The target is 2,4-dihydroxyhept-2-ene-1,7-dioic acid aldolase from the Patescibacteria group.

Target sequence: MEGAQFDRWNDKKKVINFEGSYPHFLQGQIWWAQLGQNIATEVTGKGKDFLRPVVVVQRVYGNACLAVPLTTIQRRGDYYFSFNDLKGSAQYALLAQVRYLDGKRLKYQRSDIKKDDLGRLQDALCALIKK

Starting binder: QMSLREQYDLFLLIMDLAFALSEGQITKDQFVAKLRGSVTSPDAKRGAERFIRRLRGAGSTAADYQRLMVDYAEGFDRQIARQ

This is the structural model for those sequences.
Amino acid sequence: MEGAQFDRWNDKKKVINFEGSYPHFLQGQIWWAQLGQNIATEVTGKGKDFLRPVVVVQRVYGNACLAVPLTTIQRRGDYYFSFNDLKGSAQYALLAQVRYLDGKRLKYQRSDIKKDDLGRLQDALCALIKK
Amino acid sequence: QMSLREQYDLFLLIMDLAFALSEGQITKDQFVAKLRGSVTSPDAKRGAERFIRRLRGAGSTAADYQRLMVDYAEGFDRQIARQ
């Protein structure tokens, strides 16, 4: 990955921080979030806006959330949670990469995770933390 | 022309497929087949075919697909802003 992508992300961060607005978001929603260009194995967002889908696992502090990033690449094991979205497409949640996101990072509402899947995802996340 | 709801539905469908394409999980041909199979109204089909022409004209690297995603999202934002 070229150093220029890190510089572009730094410029985008300033825009998000100073000019971004807060969408209305709720637990159990899936959002395209601006995750940025990150370090090594940390997931990145894609494209100019550095976007990746995330599940809002829990709202915190009114305008922020704990979120789990998604990939379409099949993953197995305790670090991952597999579910089908509402359109039947397989999604894989990167449990080990759960993170705090300010609400200004949430750009497009994508869909919802099913309530039963949210509960199972939350259980898997807690189990990972307690192992 | 498409309603605002149809415009958003098509946008989200294309974003989902482009993300899978950029992750190497589907090919251009699979993208086209899935997109054509998912749109039903004549206006949505015309919108899908416009994007397919852009996809076929683009290069086939992950970087090319990411650029296409960016250009598409930027165009969508402008389209909605005019309404």

All structures and outcomes here are computed predictions, untested by experiment.

## Design 1

Problem: With the starting binder as the baseline, what does the mutation E23S do?

Solution: It is expected to reduce affinity greatly. Glu23, in binder helix 1, forms a salt bridge with target Arg52, hydrogen-bonds to Thr71 and Thr72, and rests against Lys46 and Ile73. Serine yields no reliable pose, probably because it lacks the reach and charge for this polar site.

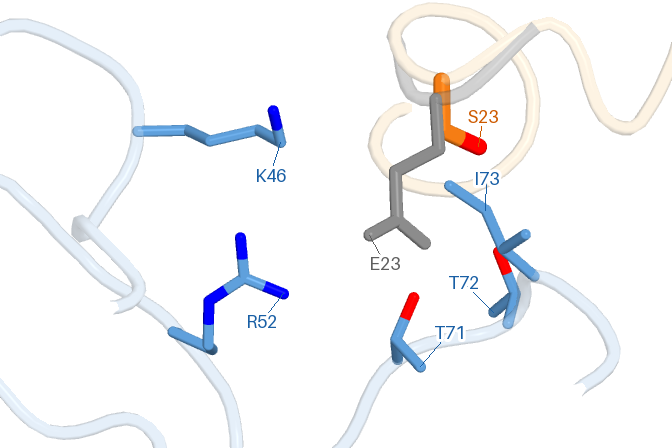
E23S overlaid on the baseline pose, with the old side chain gray, the new one orange, and target Lys46, Arg52, Thr71, Thr72 and Ile73 blue. Here and below, any dashes link polar atoms that lie close in one sampled model; the description keeps to bonds found in a majority of the models.

## Design 2

Problem: How does A20E, also in helix 1, fare?

Solution: The design ranks worse. Binder Ala20 only grazes target Thr72, and glutamate leaves the pose uncertain. A long, charged side chain may not fit here.

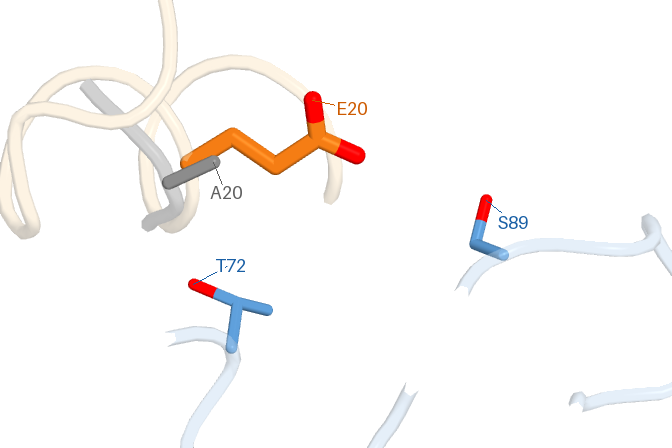
A20E with target Thr72 and Ser89.

## Design 3

Problem: What follows from E23N?

Solution: A steep drop in affinity is expected, and the binder's placement becomes unreliable. Asparagine can hydrogen-bond, but it is shorter than glutamate and cannot form the salt bridge with target Arg52.

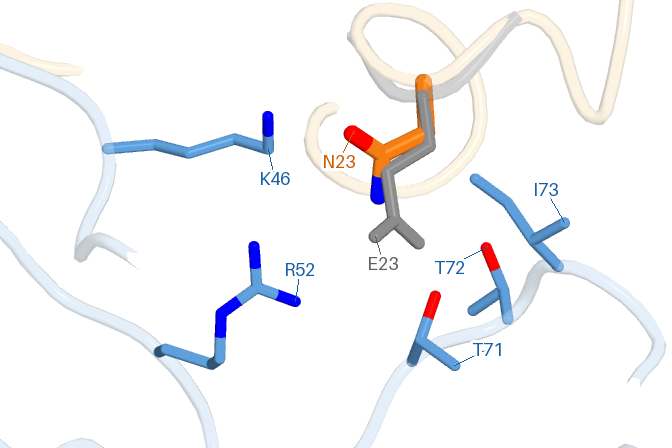
E23N overlaid on the baseline pose, near target Arg52, Thr71 and Thr72.

## Design 4

Problem: What happens with V70D, in helix 4?

Solution: This mutation is expected to enhance affinity greatly and enters the baseline. Like valine, binder Asp70 lies against target Gly47 and Lys48, but it adds a hydrogen bond to the Lys48 backbone. A carboxylate plausibly suits this lysine-rich loop.

Elsewhere, binder Tyr8 gains a hydrogen bond to the backbone of target Gln109, binder Glu23 a salt bridge with target Lys46, and binder Gln66 a contact with target Gly47.

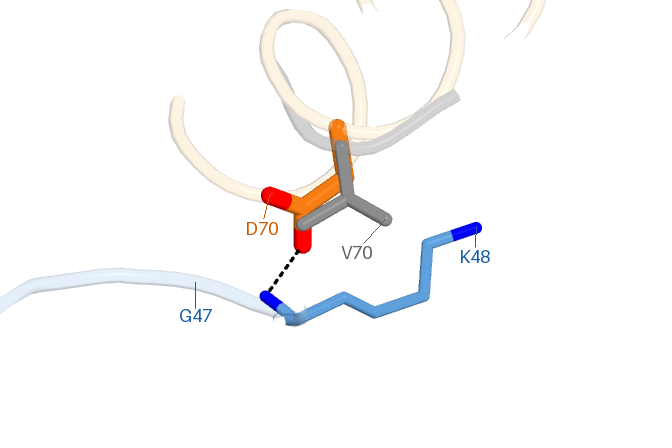
V70D with target Gly47 and Lys48.

## Design 5

Problem: How does F19M, in helix 1, compare with the V70D baseline?

Solution: It ranks far worse. Binder Phe19 nestles among target Trp32, Lys46, Arg52, Pro53 and Thr72. Methionine loses Arg52 and Thr72, and binder Tyr8 loses its bond to target Gln109. The broad ring apparently fills this pocket better than a flexible chain.

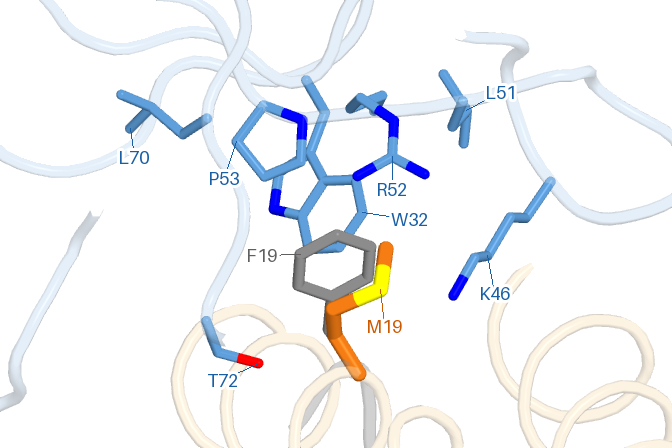
F19M among target Trp32, Lys46, Arg52, Pro53 and Thr72.

## Design 6

Problem: What does Q25L do in the loop after helix 1?

Solution: Reduced affinity is expected. Binder Gln25 lies against target Thr72 and Ile73, whereas leucine merely brushes Thr72. The salt bridge from binder Glu23 to target Lys46 also goes, as does the packing of binder Asp16 against target Arg110. Glutamine's longer, polar side chain seems to suit this edge better.

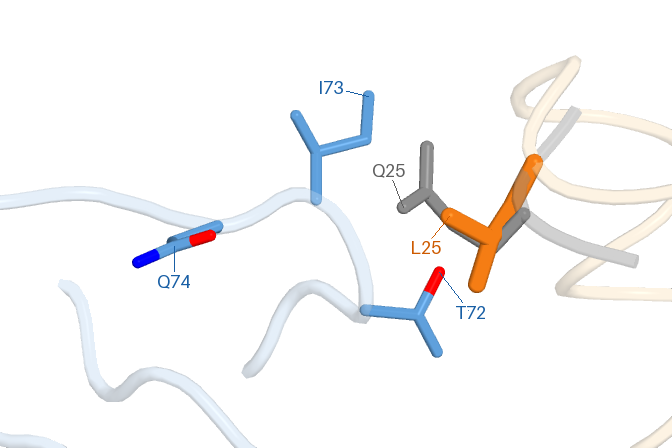
Q25L with target Thr72, Ile73 and Gln74.

## Design 7

Problem: How does E23S fare with Asp70 present?

Solution: The design ranks far worse, with no dependable pose. In this baseline, binder Glu23 pairs with both Lys46 and Arg52 of the target, and Asp70 evidently cannot make up for its loss.

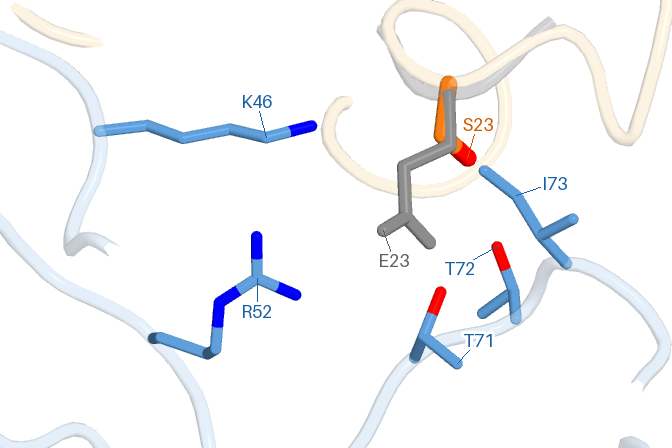
E23S overlaid on the baseline pose, near target Lys46, Arg52 and Thr72.

## Design 8

Problem: What about E23N on the same baseline?

Solution: It is expected to reduce affinity sharply, and the pose is again unresolved. A short, neutral amide probably cannot span the target's Lys46, Arg52, Thr71 and Thr72 as glutamate does.

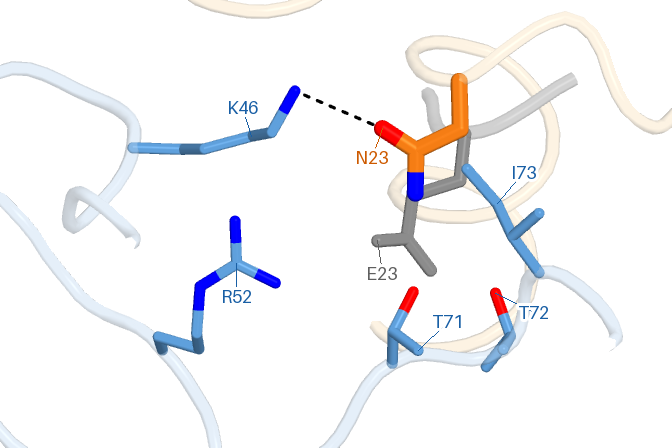
E23N with target Lys46, Arg52, Thr71 and Thr72.

## Design 9

Problem: What is the effect of E74Y, in helix 4?

Solution: The ranking is essentially unchanged, and the baseline stays. Binder Glu74 forms a salt bridge with target Lys48, while tyrosine makes no lasting contact. That bridge therefore seems to contribute little overall.

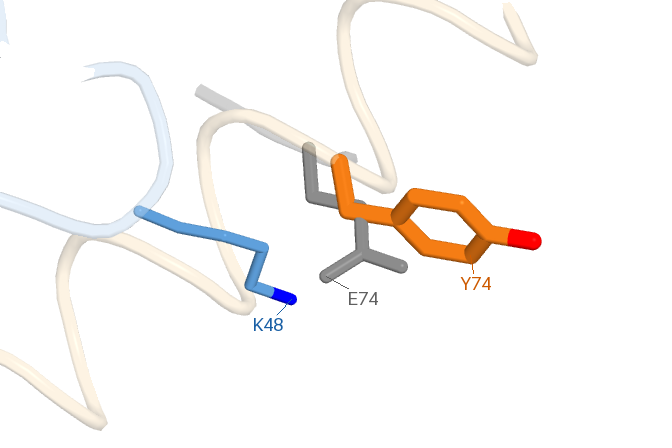
E74Y with target Lys48.

## Design 10

Problem: How does the binder respond to D70K?

Solution: It ranks far worse and has no trustworthy pose. Binder Asp70 accepts a hydrogen bond from the backbone of target Lys48. A lysine side chain cannot, and its positive charge is probably repelled by the loop's lysines.

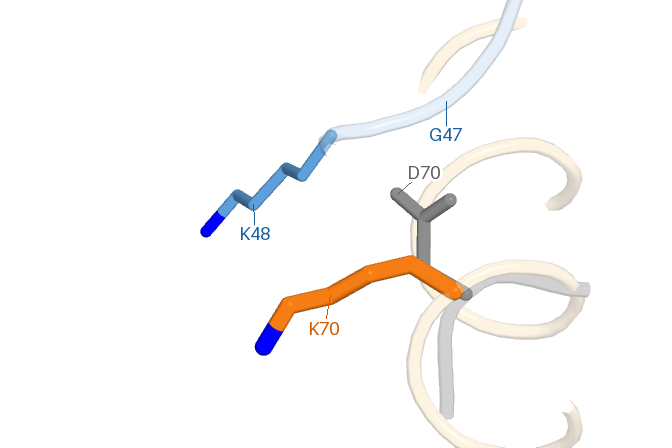
D70K with target Gly47 and Lys48.

## Design 11

Problem: What does D16W do in helix 1?

Solution: The mutation is expected to reduce affinity. Binder Asp16 forms a salt bridge with target Arg110. Tryptophan touches target Trp32, Pro53, Gln91 and Arg110 and hydrogen-bonds to Asp85, but this wider contact apparently does not repay the lost charge pair.

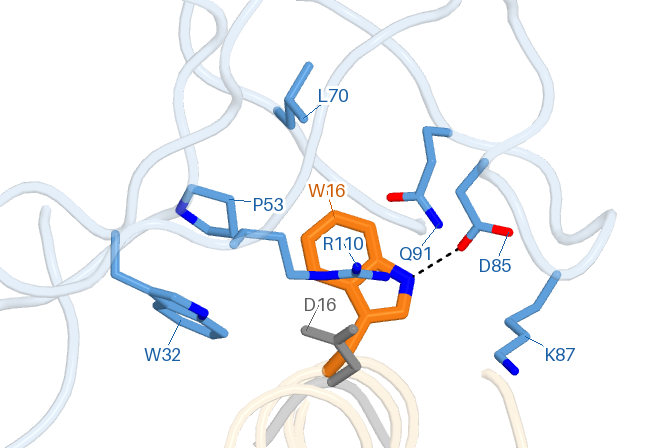
D16W among target Trp32, Pro53, Asp85, Gln91 and Arg110.

## Design 12

Problem: How does D70N compare with the baseline?

Solution: It ranks worse. Binder Asn70 still lies against target Gly47 and Lys48 but lacks the backbone hydrogen bond. Binder Glu23 gains packing against target Lys46, while binder Phe76 loses it against target Tyr108. Since asparagine resembles aspartate in shape, the charge and hydrogen bond are probably what count.

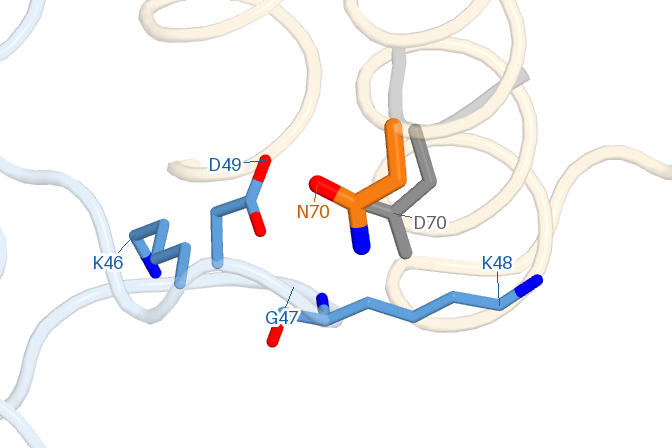
D70N beside target Lys46, Gly47, Lys48 and Asp49.

## Design 13

Problem: What comes of F19V?

Solution: Affinity is expected to fall greatly, and no credible pose emerges. Valine is hydrophobic but probably too small to replace the binder's ring between target Trp32, Arg52 and Pro53.

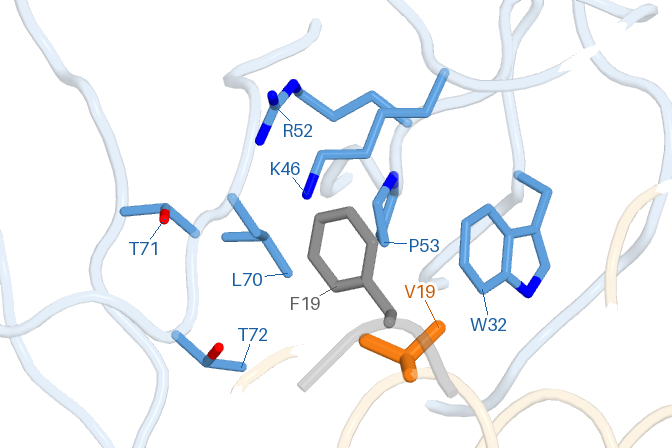
F19V with target Trp32, Arg52, Pro53 and Thr72.

## Design 14

Problem: What does E74S do?

Solution: The design ranks better, making V70D/E74S the baseline. Binder Ser74 gives up the salt bridge and only skims target Lys48. Target Lys46 gains contact with binder Ser22 but loses its packing with binder Gln66 and its salt bridge with binder Glu23. Binder Asp16 stops packing against target Arg110.

These contacts do not explain the gain, especially as tyrosine removes the same Lys48 bridge without benefit.

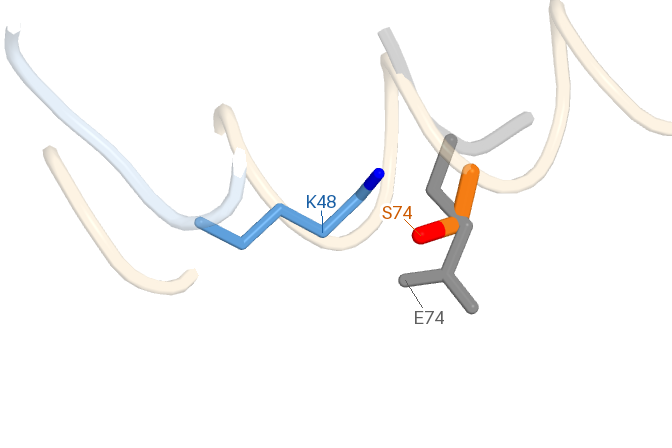
E74S with target Lys48.

## Design 15

Problem: How does E23M fare on this baseline?

Solution: It ranks far worse, leaving the pose in doubt. Methionine has roughly glutamate's reach but cannot reproduce its bonds to target Arg52, Thr71 and Thr72, which suggests that length alone is insufficient.

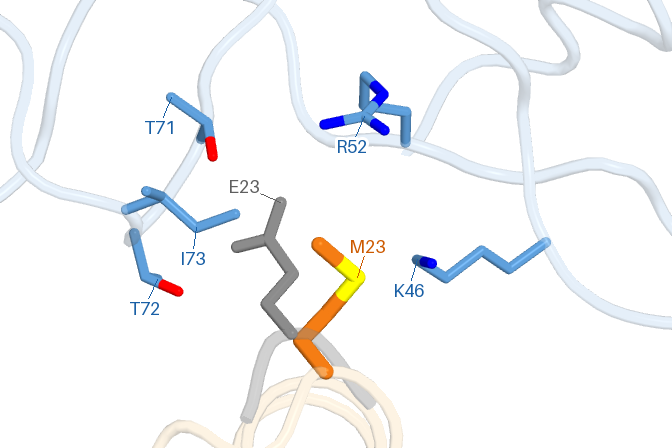
E23M overlaid on the baseline pose, near target Arg52, Thr71 and Thr72.

## Design 16

Problem: What happens with Y8R, early in helix 1?

Solution: It is expected to enhance affinity and joins the baseline. In the V70D/E74S design, binder Tyr8 makes only glancing contact with target Tyr108 and Gln109. Arginine hydrogen-bonds to the Gln109 backbone, probably because its long, flexible side chain reaches that strand more readily.

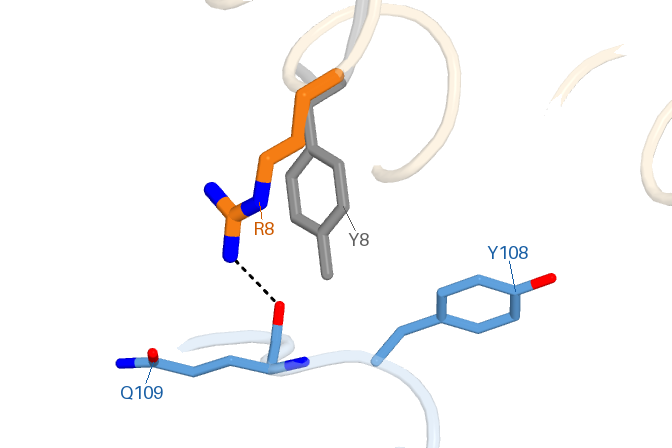
Y8R with target Tyr108 and Gln109.

## Design 17

Problem: What is the effect of F19E?

Solution: The design ranks far worse and cannot be placed reliably. Although target Lys46 and Arg52 border the pocket, glutamate probably makes a poor substitute for the ring against target Trp32 and Pro53, where its charge would be partly buried.

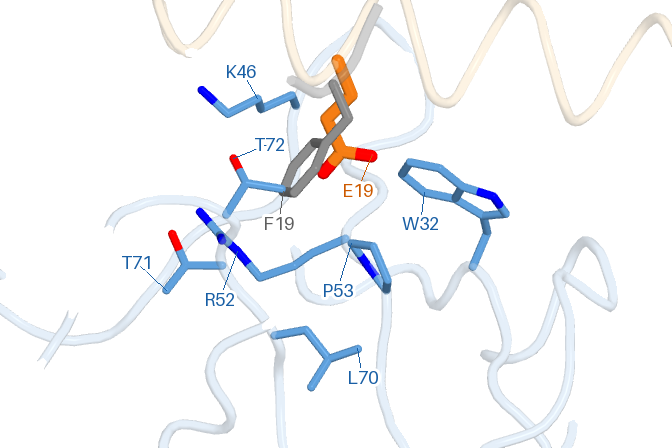
F19E overlaid on the baseline pose, among target Trp32, Lys46, Arg52 and Pro53.

## What the target wants

The best design is Y8R/V70D/E74S, which ranks far better than the start and has a confidently predicted interface.

Final binder: QMSLREQRDLFLLIMDLAFALSEGQITKDQFVAKLRGSVTSPDAKRGAERFIRRLRGAGSTAADYQRLMDDYASGFDRQIARQ

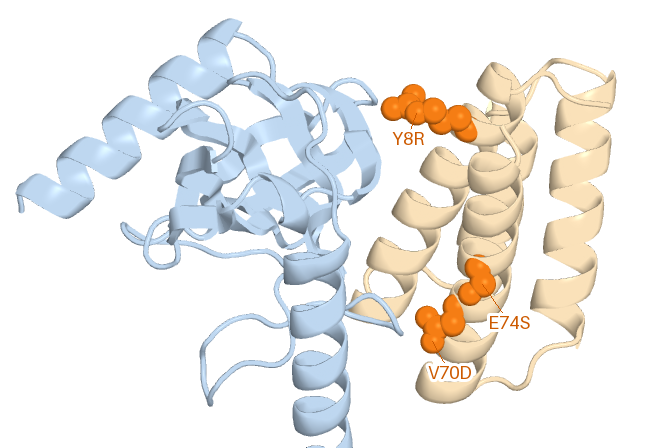
The final complex, with the target pale blue, the binder pale orange and the mutated side chains as orange spheres.

In binder helix 1, the predictions favor an aromatic ring at position 19 for the target's Trp32 and Pro53 pocket, and glutamate at 23 for target Arg52, Thr71 and Thr72. They also favor Asp16 opposite target Arg110, Arg8 reaching the target's Gln109 backbone, and Gln25 in the following loop. In helix 4, they favor aspartate at 70 against the target's Gly47 and Lys48, and serine at 74.

Binder Phe11, Met15, Phe76 and Asp77 also contact target Tyr108, and Asp77 pairs with target Lys48 and Lys107 despite lying near Asp49, but no mutation tests these positions.

The predictions disfavor smaller or charged side chains at binder position 19, neutral ones at 23, and neutral or positive ones at 70. Tryptophan at 16, glutamate at 20 and leucine at 25 are also best avoided.